Target, a phosphoserine phosphatase from Microbacteriaceae: MSGAHTPLLVVLDVDSTLSNEEGIDELACAAGPDVAEQVAAITRRAMAGEMDFATSLEQRIAVLKGLPSSVIEDAKRRVTATAGARELVDAVHQAGGIVCAVSGGFHELVDDLLSSLGVDHWRANRLEVSSGVLTGSLQGELIDALAKARWLQHWAQQWGAARTVAIGDGANDLDMMAAADVSIGFVPKLLVRQHATHCIDTRDVSHAIELLGLERA

Starting binder, a 65-residue minibinder: SESPQEKYNRILREFIASQRFLLGVKEKALAATSSPEDKAELEAEHKVLAYDSLKKFQRRVAAIK

Folding the sequences together gives this model.
Amino acid sequence: MSGAHTPLLVVLDVDSTLSNEEGIDELACAAGPDVAEQVAAITRRAMAGEMDFATSLEQRIAVLKGLPSSVIEDAKRRVTATAGARELVDAVHQAGGIVCAVSGGFHELVDDLLSSLGVDHWRANRLEVSSGVLTGSLQGELIDALAKARWLQHWAQQWGAARTVAIGDGANDLDMMAAADVSIGFVPKLLVRQHATHCIDTRDVSHAIELLGLERA
Amino acid sequence: SESPQEKYNRILREFIASQRFLLGVKEKALAATSSPEDKAELEAEHKVLAYDSLKKFQRRVAAIK
């Protein structure tokens, strides 16, 4: 129904926010120590400001070229829900709200987790697989900081959200946080901590329930 | 429909706005922070974001017909 309205839209990052893990690191670890080190080296260059996000992600995924797609299942088994995630989703739903997620991680690793948590809609990157083998490429949309903000704005408009909330930990969540009515830094990086409306300083995301004035389900 | 020049002008405005936003977030955070180590972290985080914004601008401009 295109005319539906929700009193509350909560949009969360996934890796290190709704899940405890970073998916690219779990894929690299599943592939073995040499691949893990190659991925870590690229990550260090990006964190030092020597490489932009899109290039860094493409290079890290390229390291996985030729690996059997079974590494995806191995990595997926190590992805776990952050403490309090189910409680937060339930509290938002009890208030008549909608929970969405955006991730620079991968659908292949997080879809089952997000579905099991009751998340209503989400967008992430996709790994390209051909004949049971990782191609070293992404399929479809690249989810960067601006993409996260655009998805929040899109869902807010789609559902006529009266109040929007963004929850994340990293600097790539800043654009999404600026687009939301309320932002919550979840064990945030320093820049995010100084920008966010509220912060949670432990790895229990259900603290957002009180910050948002919601009742536990 | 937008002309190539109109596309460029819009993309440029969005890039300038992005750079101003990121700088503003950093400057506000620096003003609230006294630790030299924390200030260095803020500068490093901003550097990554500003570089990402610049590269996105360059890719968008290169895509104009």

Two binder helices lie across the site. One side of it includes target residues A171, L174, A178, L190, L191, Q194 and H195. The other includes the target's loop from G49 to D52, the helix beginning at F53, and D144, L146 and R150. All structures and binding changes described here come from computation, not measurement.

Binder A32, in the first helix, only grazes target Q194. Is the A32N mutant expected to keep, gain or lose binding?

Prediction: Likely to keep it. Asparagine also just brushes Q194, so its amide apparently finds little to do. Binder F21 picks up a contact with target D175, but the starting design remains the running best.

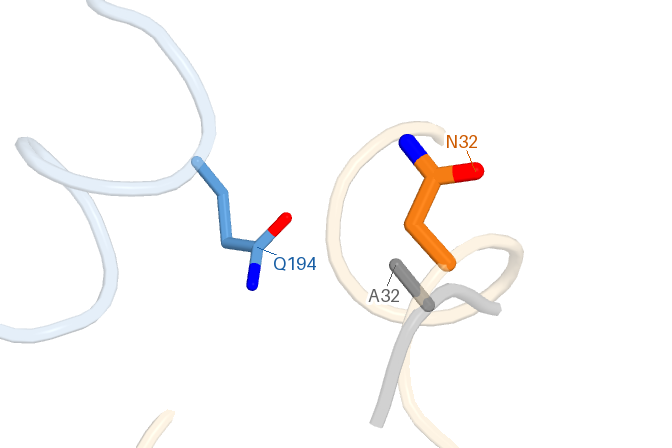
Binder mutation A32N beside target Q194, with the old side chain in gray, the new one in orange and the target in blue. Dashes in these pictures mark polar contacts in a single prediction; the description keeps to bonds found in a majority of the models.

Binder R59, in the second helix, forms a salt bridge with target D52. Is predicted binding lower or higher after R59Y?

Prediction: Lower. The mutant cannot be placed reliably on the target, so its contacts are unknown. Losing a positive charge beside an acidic residue is a plausible cause, and R59 stays.

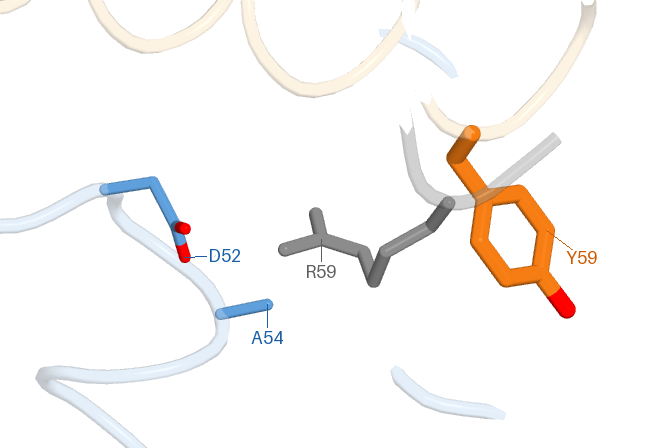
Binder mutation R59Y with target D52 and A54.

Binder K56 makes a salt bridge with target D144 and rests against L146, but also lies near the positive R150. Is modelled binding tighter or looser after K56I?

Prediction: Tighter. Isoleucine lies against target D144 and L146. Binder R59 gains a contact with target A54 and a salt bridge to E58, while binder R60 reaches target L146. Nonpolar contact and relief from charge repulsion probably outweigh the lost bridge. K56I is carried forward.

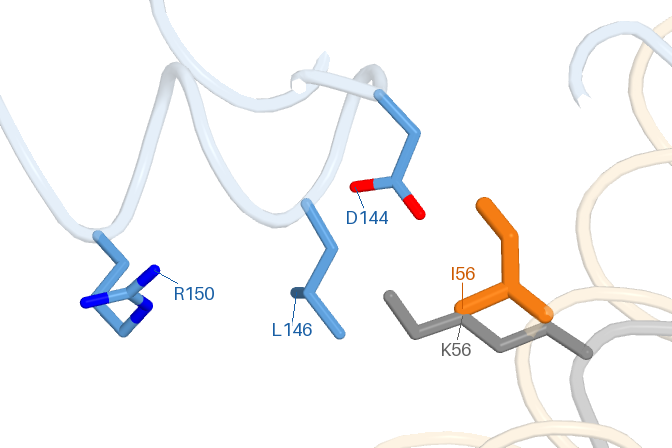
Binder mutation K56I with target D144, L146 and R150.

Binder A40, in the second helix, has no lasting contact with the target. Is the A40R mutant predicted to be a stronger or weaker binder than the running best?

Prediction: Neither, about on par with it. Arginine finds no steady partner either. The salt bridge from binder R59 to target E58 disappears at no evident cost, and A40 stays.

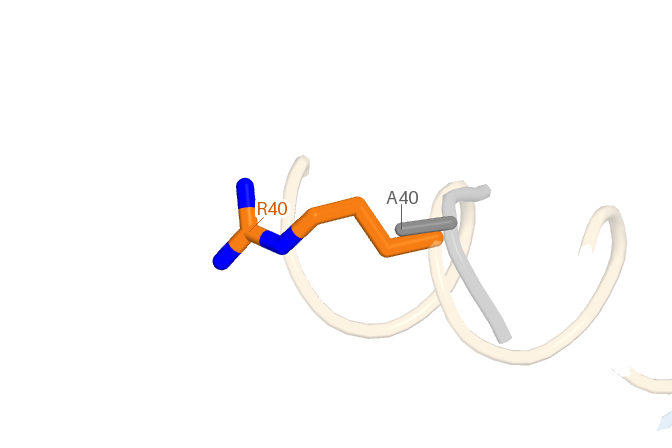
Binder mutation A40R, with no target residue near enough to draw.

Binder L42 sits against target L190 and L191. Should we expect the L42D mutant to keep, gain or lose binding?

Prediction: Likely to lose binding, and by a wide margin. No trustworthy bound arrangement emerges. Aspartate would have to give up water to lie against leucines that cannot compensate its charge, which probably explains the loss. The mutation is set aside.

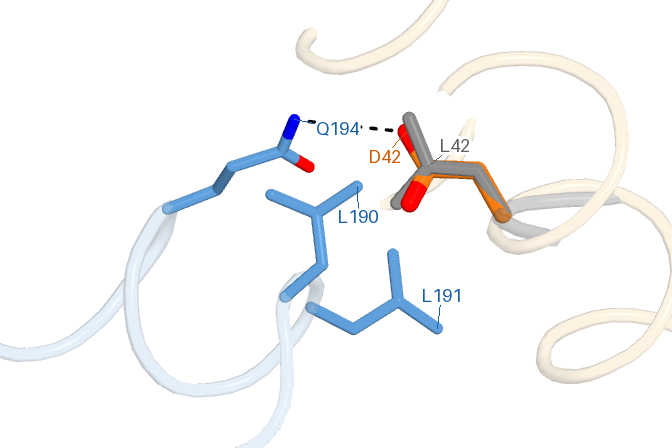
Binder mutation L42D with target L190, L191 and Q194.

Binder L42 touches target L190 and L191, while binder K55 leans on target D52. Is computed binding lower or higher after L42I and K55G together?

Prediction: Higher. I42 keeps a nonpolar contact with target L190, and G55 hardly reaches target D52. Binder V25 now meets target L174, and binder K28 rests on target Q194 and hydrogen-bonds to its backbone. Binder R59 loses its bridge to target D52. The helices may be settling differently, but neither mutation can be credited alone. Both enter the running best.

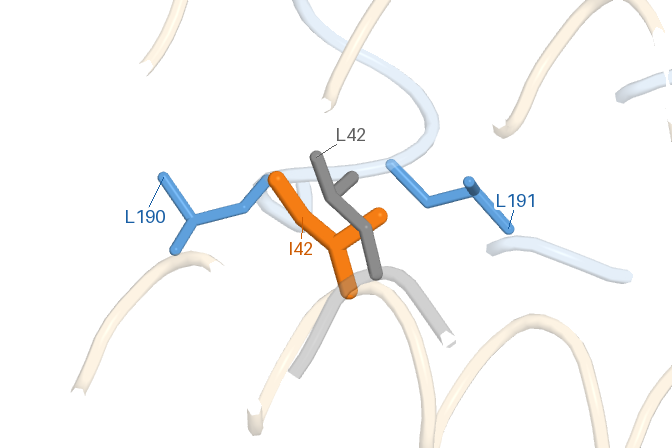
Binder mutation L42I with target L190 and L191.

Binder A32 now rests on target Q194, and binder R60 lies against target L146, near the like charge of R150. Is predicted binding tighter or looser after A32T and R60K?

Prediction: Looser. T32 only skims Q194, and K60 only skims L146. Binder V25 loses target L174, and binder K28 loses its hold on Q194. Poorer contact at both ends of the interface may be responsible, though the two mutations' effects cannot be separated. Neither is kept.

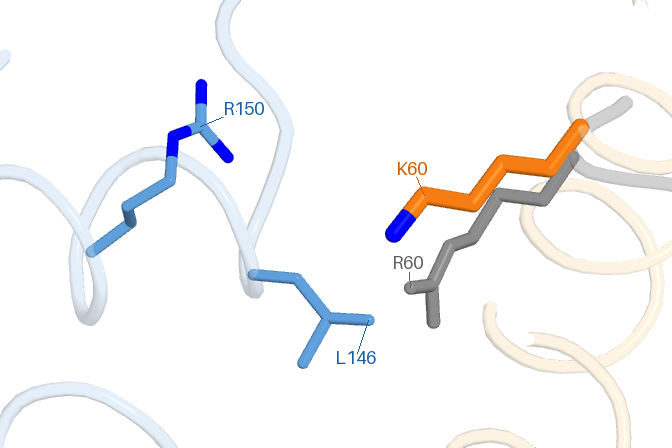
Binder mutation R60K with target L146 and R150.

Binder E41 lies along target L190. Is the E41H mutant expected to bind more strongly or more weakly than the running best?

Prediction: Neither, the two are about level. Histidine makes only glancing contact with L190, and the hydrogen bond from binder K28 to target Q194 is lost. Neither interaction seems decisive here, and E41 stays.

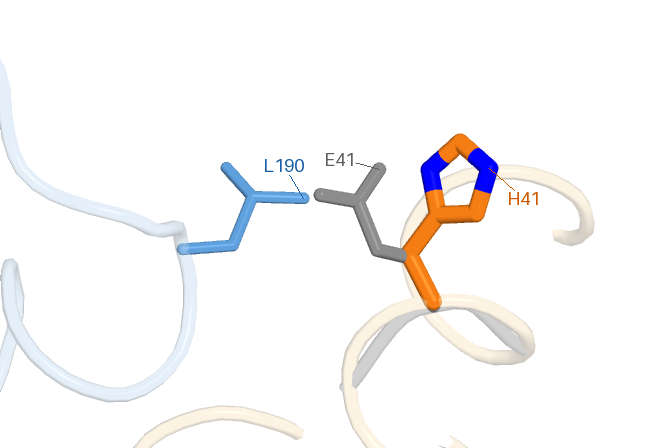
Binder mutation E41H with target L190.

Binder D52 touches the target's own D52 and F53, and hydrogen-bonds to the F53 backbone. Would the binder's D52K mutant be expected to keep, gain or lose binding?

Prediction: Likely to lose a great deal. The mutant has no dependable placement. Although lysine might seem a good partner for the target's aspartate, it cannot accept a hydrogen bond from a backbone NH as a carboxylate can. That bond, or the fit of a short side chain, probably matters more. Binder D52 stays.

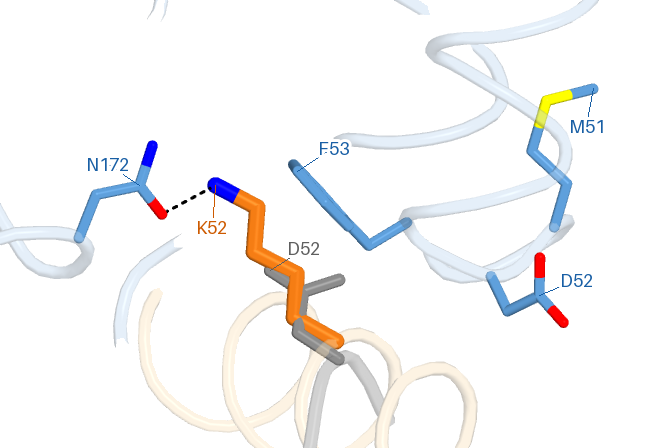
Binder mutation D52K with target M51, D52, F53 and N172.

Binder F21, in the first helix, nestles among target L174, A178 and H195. Is modelled binding lower or higher after F21T?

Prediction: Much lower. Threonine reaches only A178. Elsewhere, binder E14 forms a salt bridge with target R150, binder S18 hydrogen-bonds to target D175, and binder L22 meets target L174. Meanwhile binder K28 and A29 lose target Q194 and L191, respectively. The new contacts apparently cannot replace the broad nonpolar face of the ring, and F21 is retained.

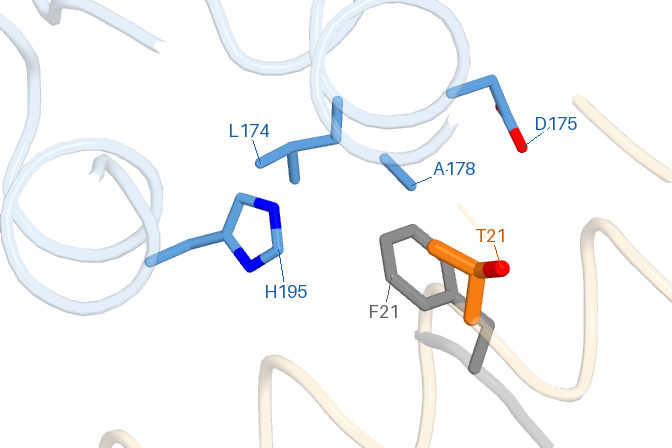
Binder mutation F21T with target L174, D175, A178 and H195.

Binder Y51 spreads over the target loop at G49, E50, M51 and D52. Should we expect tighter or looser binding after Y51L?

Prediction: Tighter. Leucine keeps these contacts except E50, while binder V25 loses target H195 and binder K28 loses target Q194. A compact nonpolar side chain may suit the loop, but the contacts alone do not explain the gain. Y51L joins the running best.

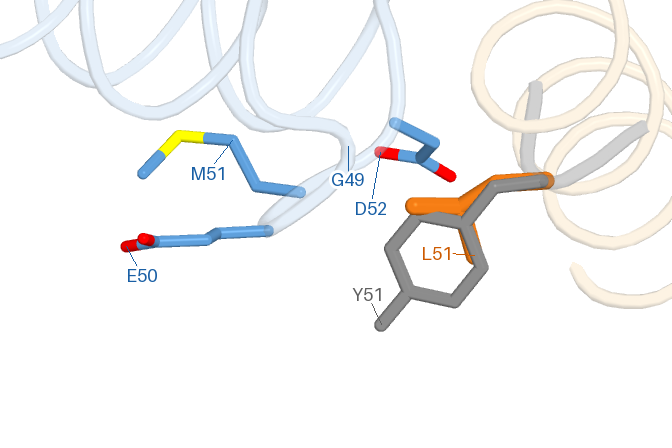
Binder mutation Y51L with target G49, E50, M51 and D52.

Binder L49 presses against target A171. Is the L49A mutant computed to be a stronger or weaker binder than the running best?

Prediction: Stronger. Alanine only brushes target A171 and L191. Binder V25 regains target H195, and binder K28 regains its contact and backbone hydrogen bond with target Q194, while binder E45 and K47 lose target K189 and G49, respectively. Removing bulk may let the first helix seat better. L49A is carried forward.

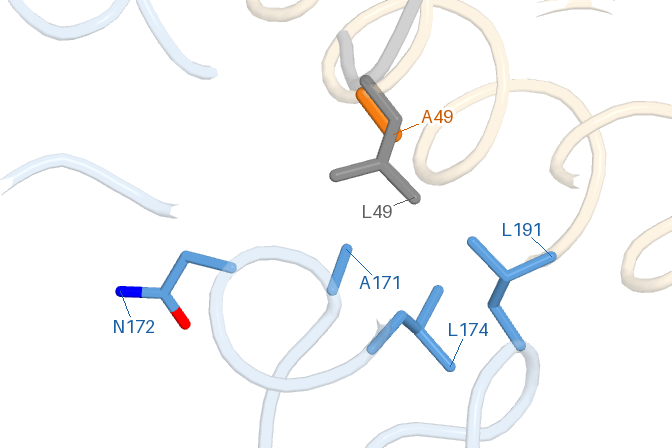
Binder mutation L49A with target A171, N172, L174 and L191.

Binder R60 still touches target L146, close to the positive R150. Is the R60L mutant likely to keep, gain or lose binding?

Prediction: Likely to keep it. Leucine scarcely reaches L146. Reduced repulsion may offset reduced contact, or the position may simply contribute little. The running best keeps R60.

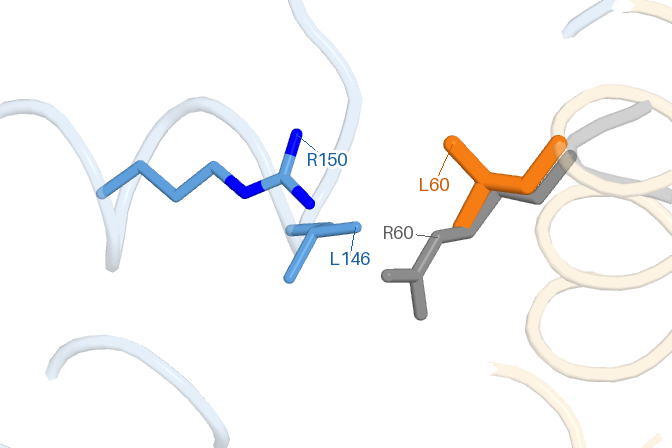
Binder mutation R60L with target L146 and R150.

Binder E45 lies against target L191 and hydrogen-bonds to its backbone. Is predicted binding lower or higher after E45R?

Prediction: Far lower. No reliable complex is obtained, so any explanation is tentative. Arginine is long and positive, and may crowd this stretch of the target or be repelled by its K189. E45 stays.

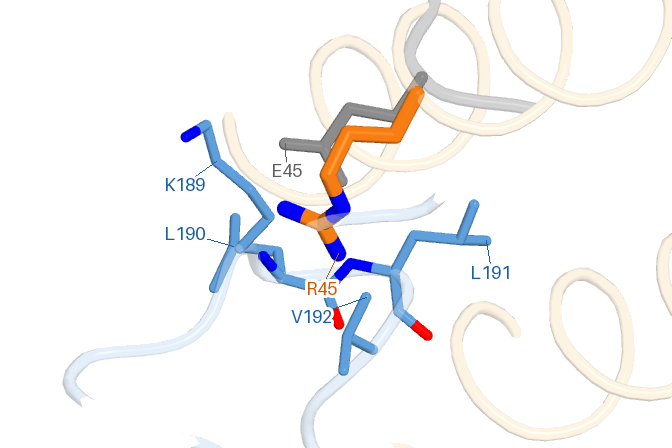
Binder mutation E45R, laid onto the earlier design's pose, with target K189, L190, L191 and V192.

Binder A40 still lacks a steady target contact in the present running best. Is modelled binding tighter or looser after A40R in this background?

Prediction: Neither, really. Arginine again engages nothing consistently, suggesting that this position lies outside the interface. Binder R59 trades its salt bridge with target E58 for one with D144. The mutation is not kept.

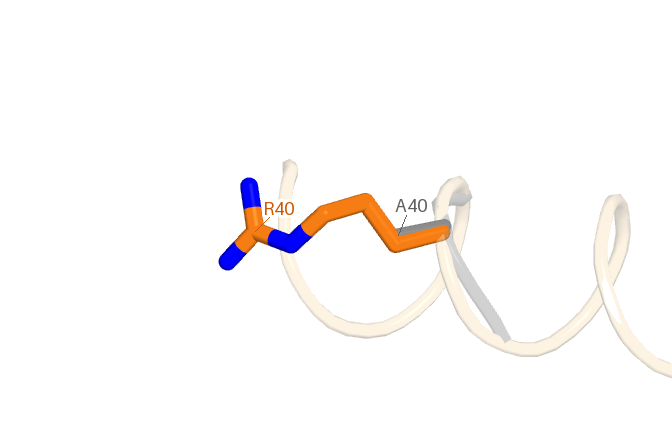
Binder mutation A40R, with no target residue close enough to be shown.

Binder E45 offers target L191 both side-chain contact and a hydrogen bond to its backbone. Is the E45V mutant predicted to be a stronger or weaker binder than the running best?

Prediction: Neither, roughly its equal. Valine keeps the L191 contact without the hydrogen bond, and binder R59 switches from target E58 to D144. The bond thus appears dispensable, which points to size or charge as the trouble with arginine at position 45. The running best is unchanged.

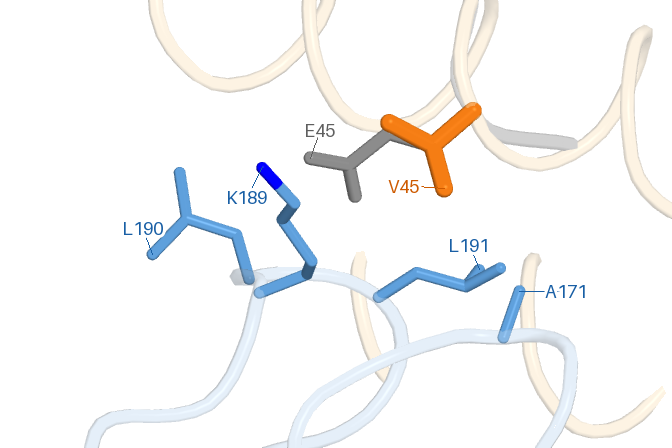
Binder mutation E45V with target A171, K189, L190 and L191.

Binder A29, in the first helix, sits against target L191. Do we expect the A29L mutant to keep, gain or lose binding?

Prediction: Likely to lose binding, and heavily. Leucine touches target L190, L191 and Q194. Binder V25 shifts from target L174 to Q194, and binder E45 gains contact with target K189 and a hydrogen bond to the L190 backbone. Target Q194 loses its hydrogen bond from binder K28 and its contact with binder A32. Despite touching more, the larger side chain probably wedges the helix out of position. A29 stays.

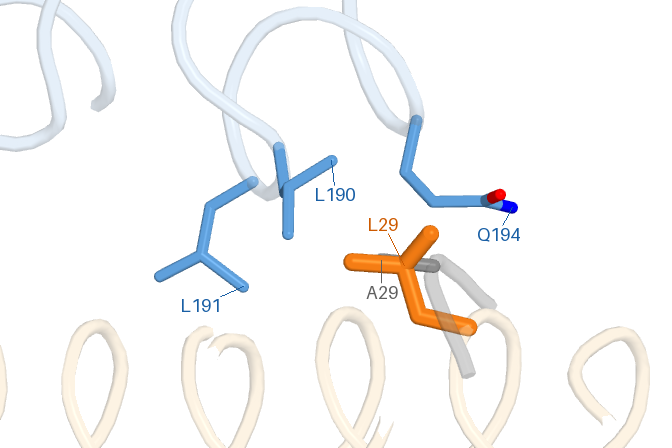
Binder mutation A29L with target L190, L191 and Q194.

Binder E45 reaches the backbone of target L191 with a hydrogen bond while resting on that residue. Is computed binding lower or higher after E45D?

Prediction: Neither; essentially the same. The shorter aspartate still touches L191 but makes no hydrogen bond to it. As with valine, contact without a long, positive side chain seems sufficient. E45 is retained.

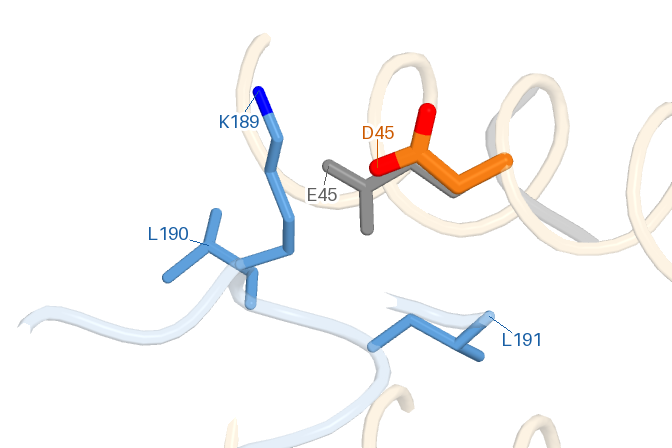
Binder mutation E45D with target K189, L190 and L191.

The best design overall carries L42I, L49A, Y51L, K55G and K56I. It is predicted to bind far better than the start, and its interface is modelled with confidence.

Final binder: SESPQEKYNRILREFIASQRFLLGVKEKALAATSSPEDKAEIEAEHKVAALDSLGIFQRRVAAIK

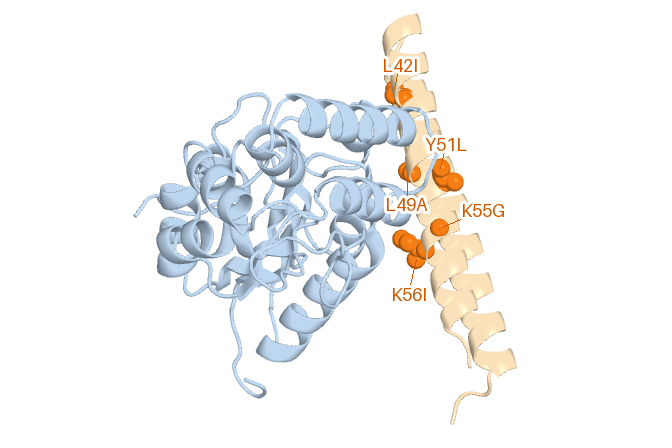
The whole final complex, with the target in pale blue, the binder in pale orange and the side chains that differ from the start as orange spheres.

For this target, the predictions favor a nonpolar binder face with carefully matched sizes. Binder F21 supplies a large ring against target L174, A178 and H195, with binder V25 alongside. Position 42 suits a branched nonpolar residue against target L190 and L191. At binder positions 29 and 49, alanine is favored over leucine, so more contact is not always a benefit.

Across the site, the predictions favor binder L51 on the target loop, binder D52 bonded to the backbone of target F53, and binder I56 against target D144 and L146. Arginine is preferred to tyrosine at binder position 59, within reach of the target's acidic residues. Glycine at 55 is supported only in combination with I42.

Binder positions 32, 40, 41 and 60 tolerate the single mutations tried, although A32T with R60K lowers predicted binding, and position 45 accepts glutamate, aspartate or valine. The largest predicted losses show what to avoid in the binder: a small polar residue at 21, extra bulk at 29, a negative charge at 42, and a long positive side chain at 45 or 52.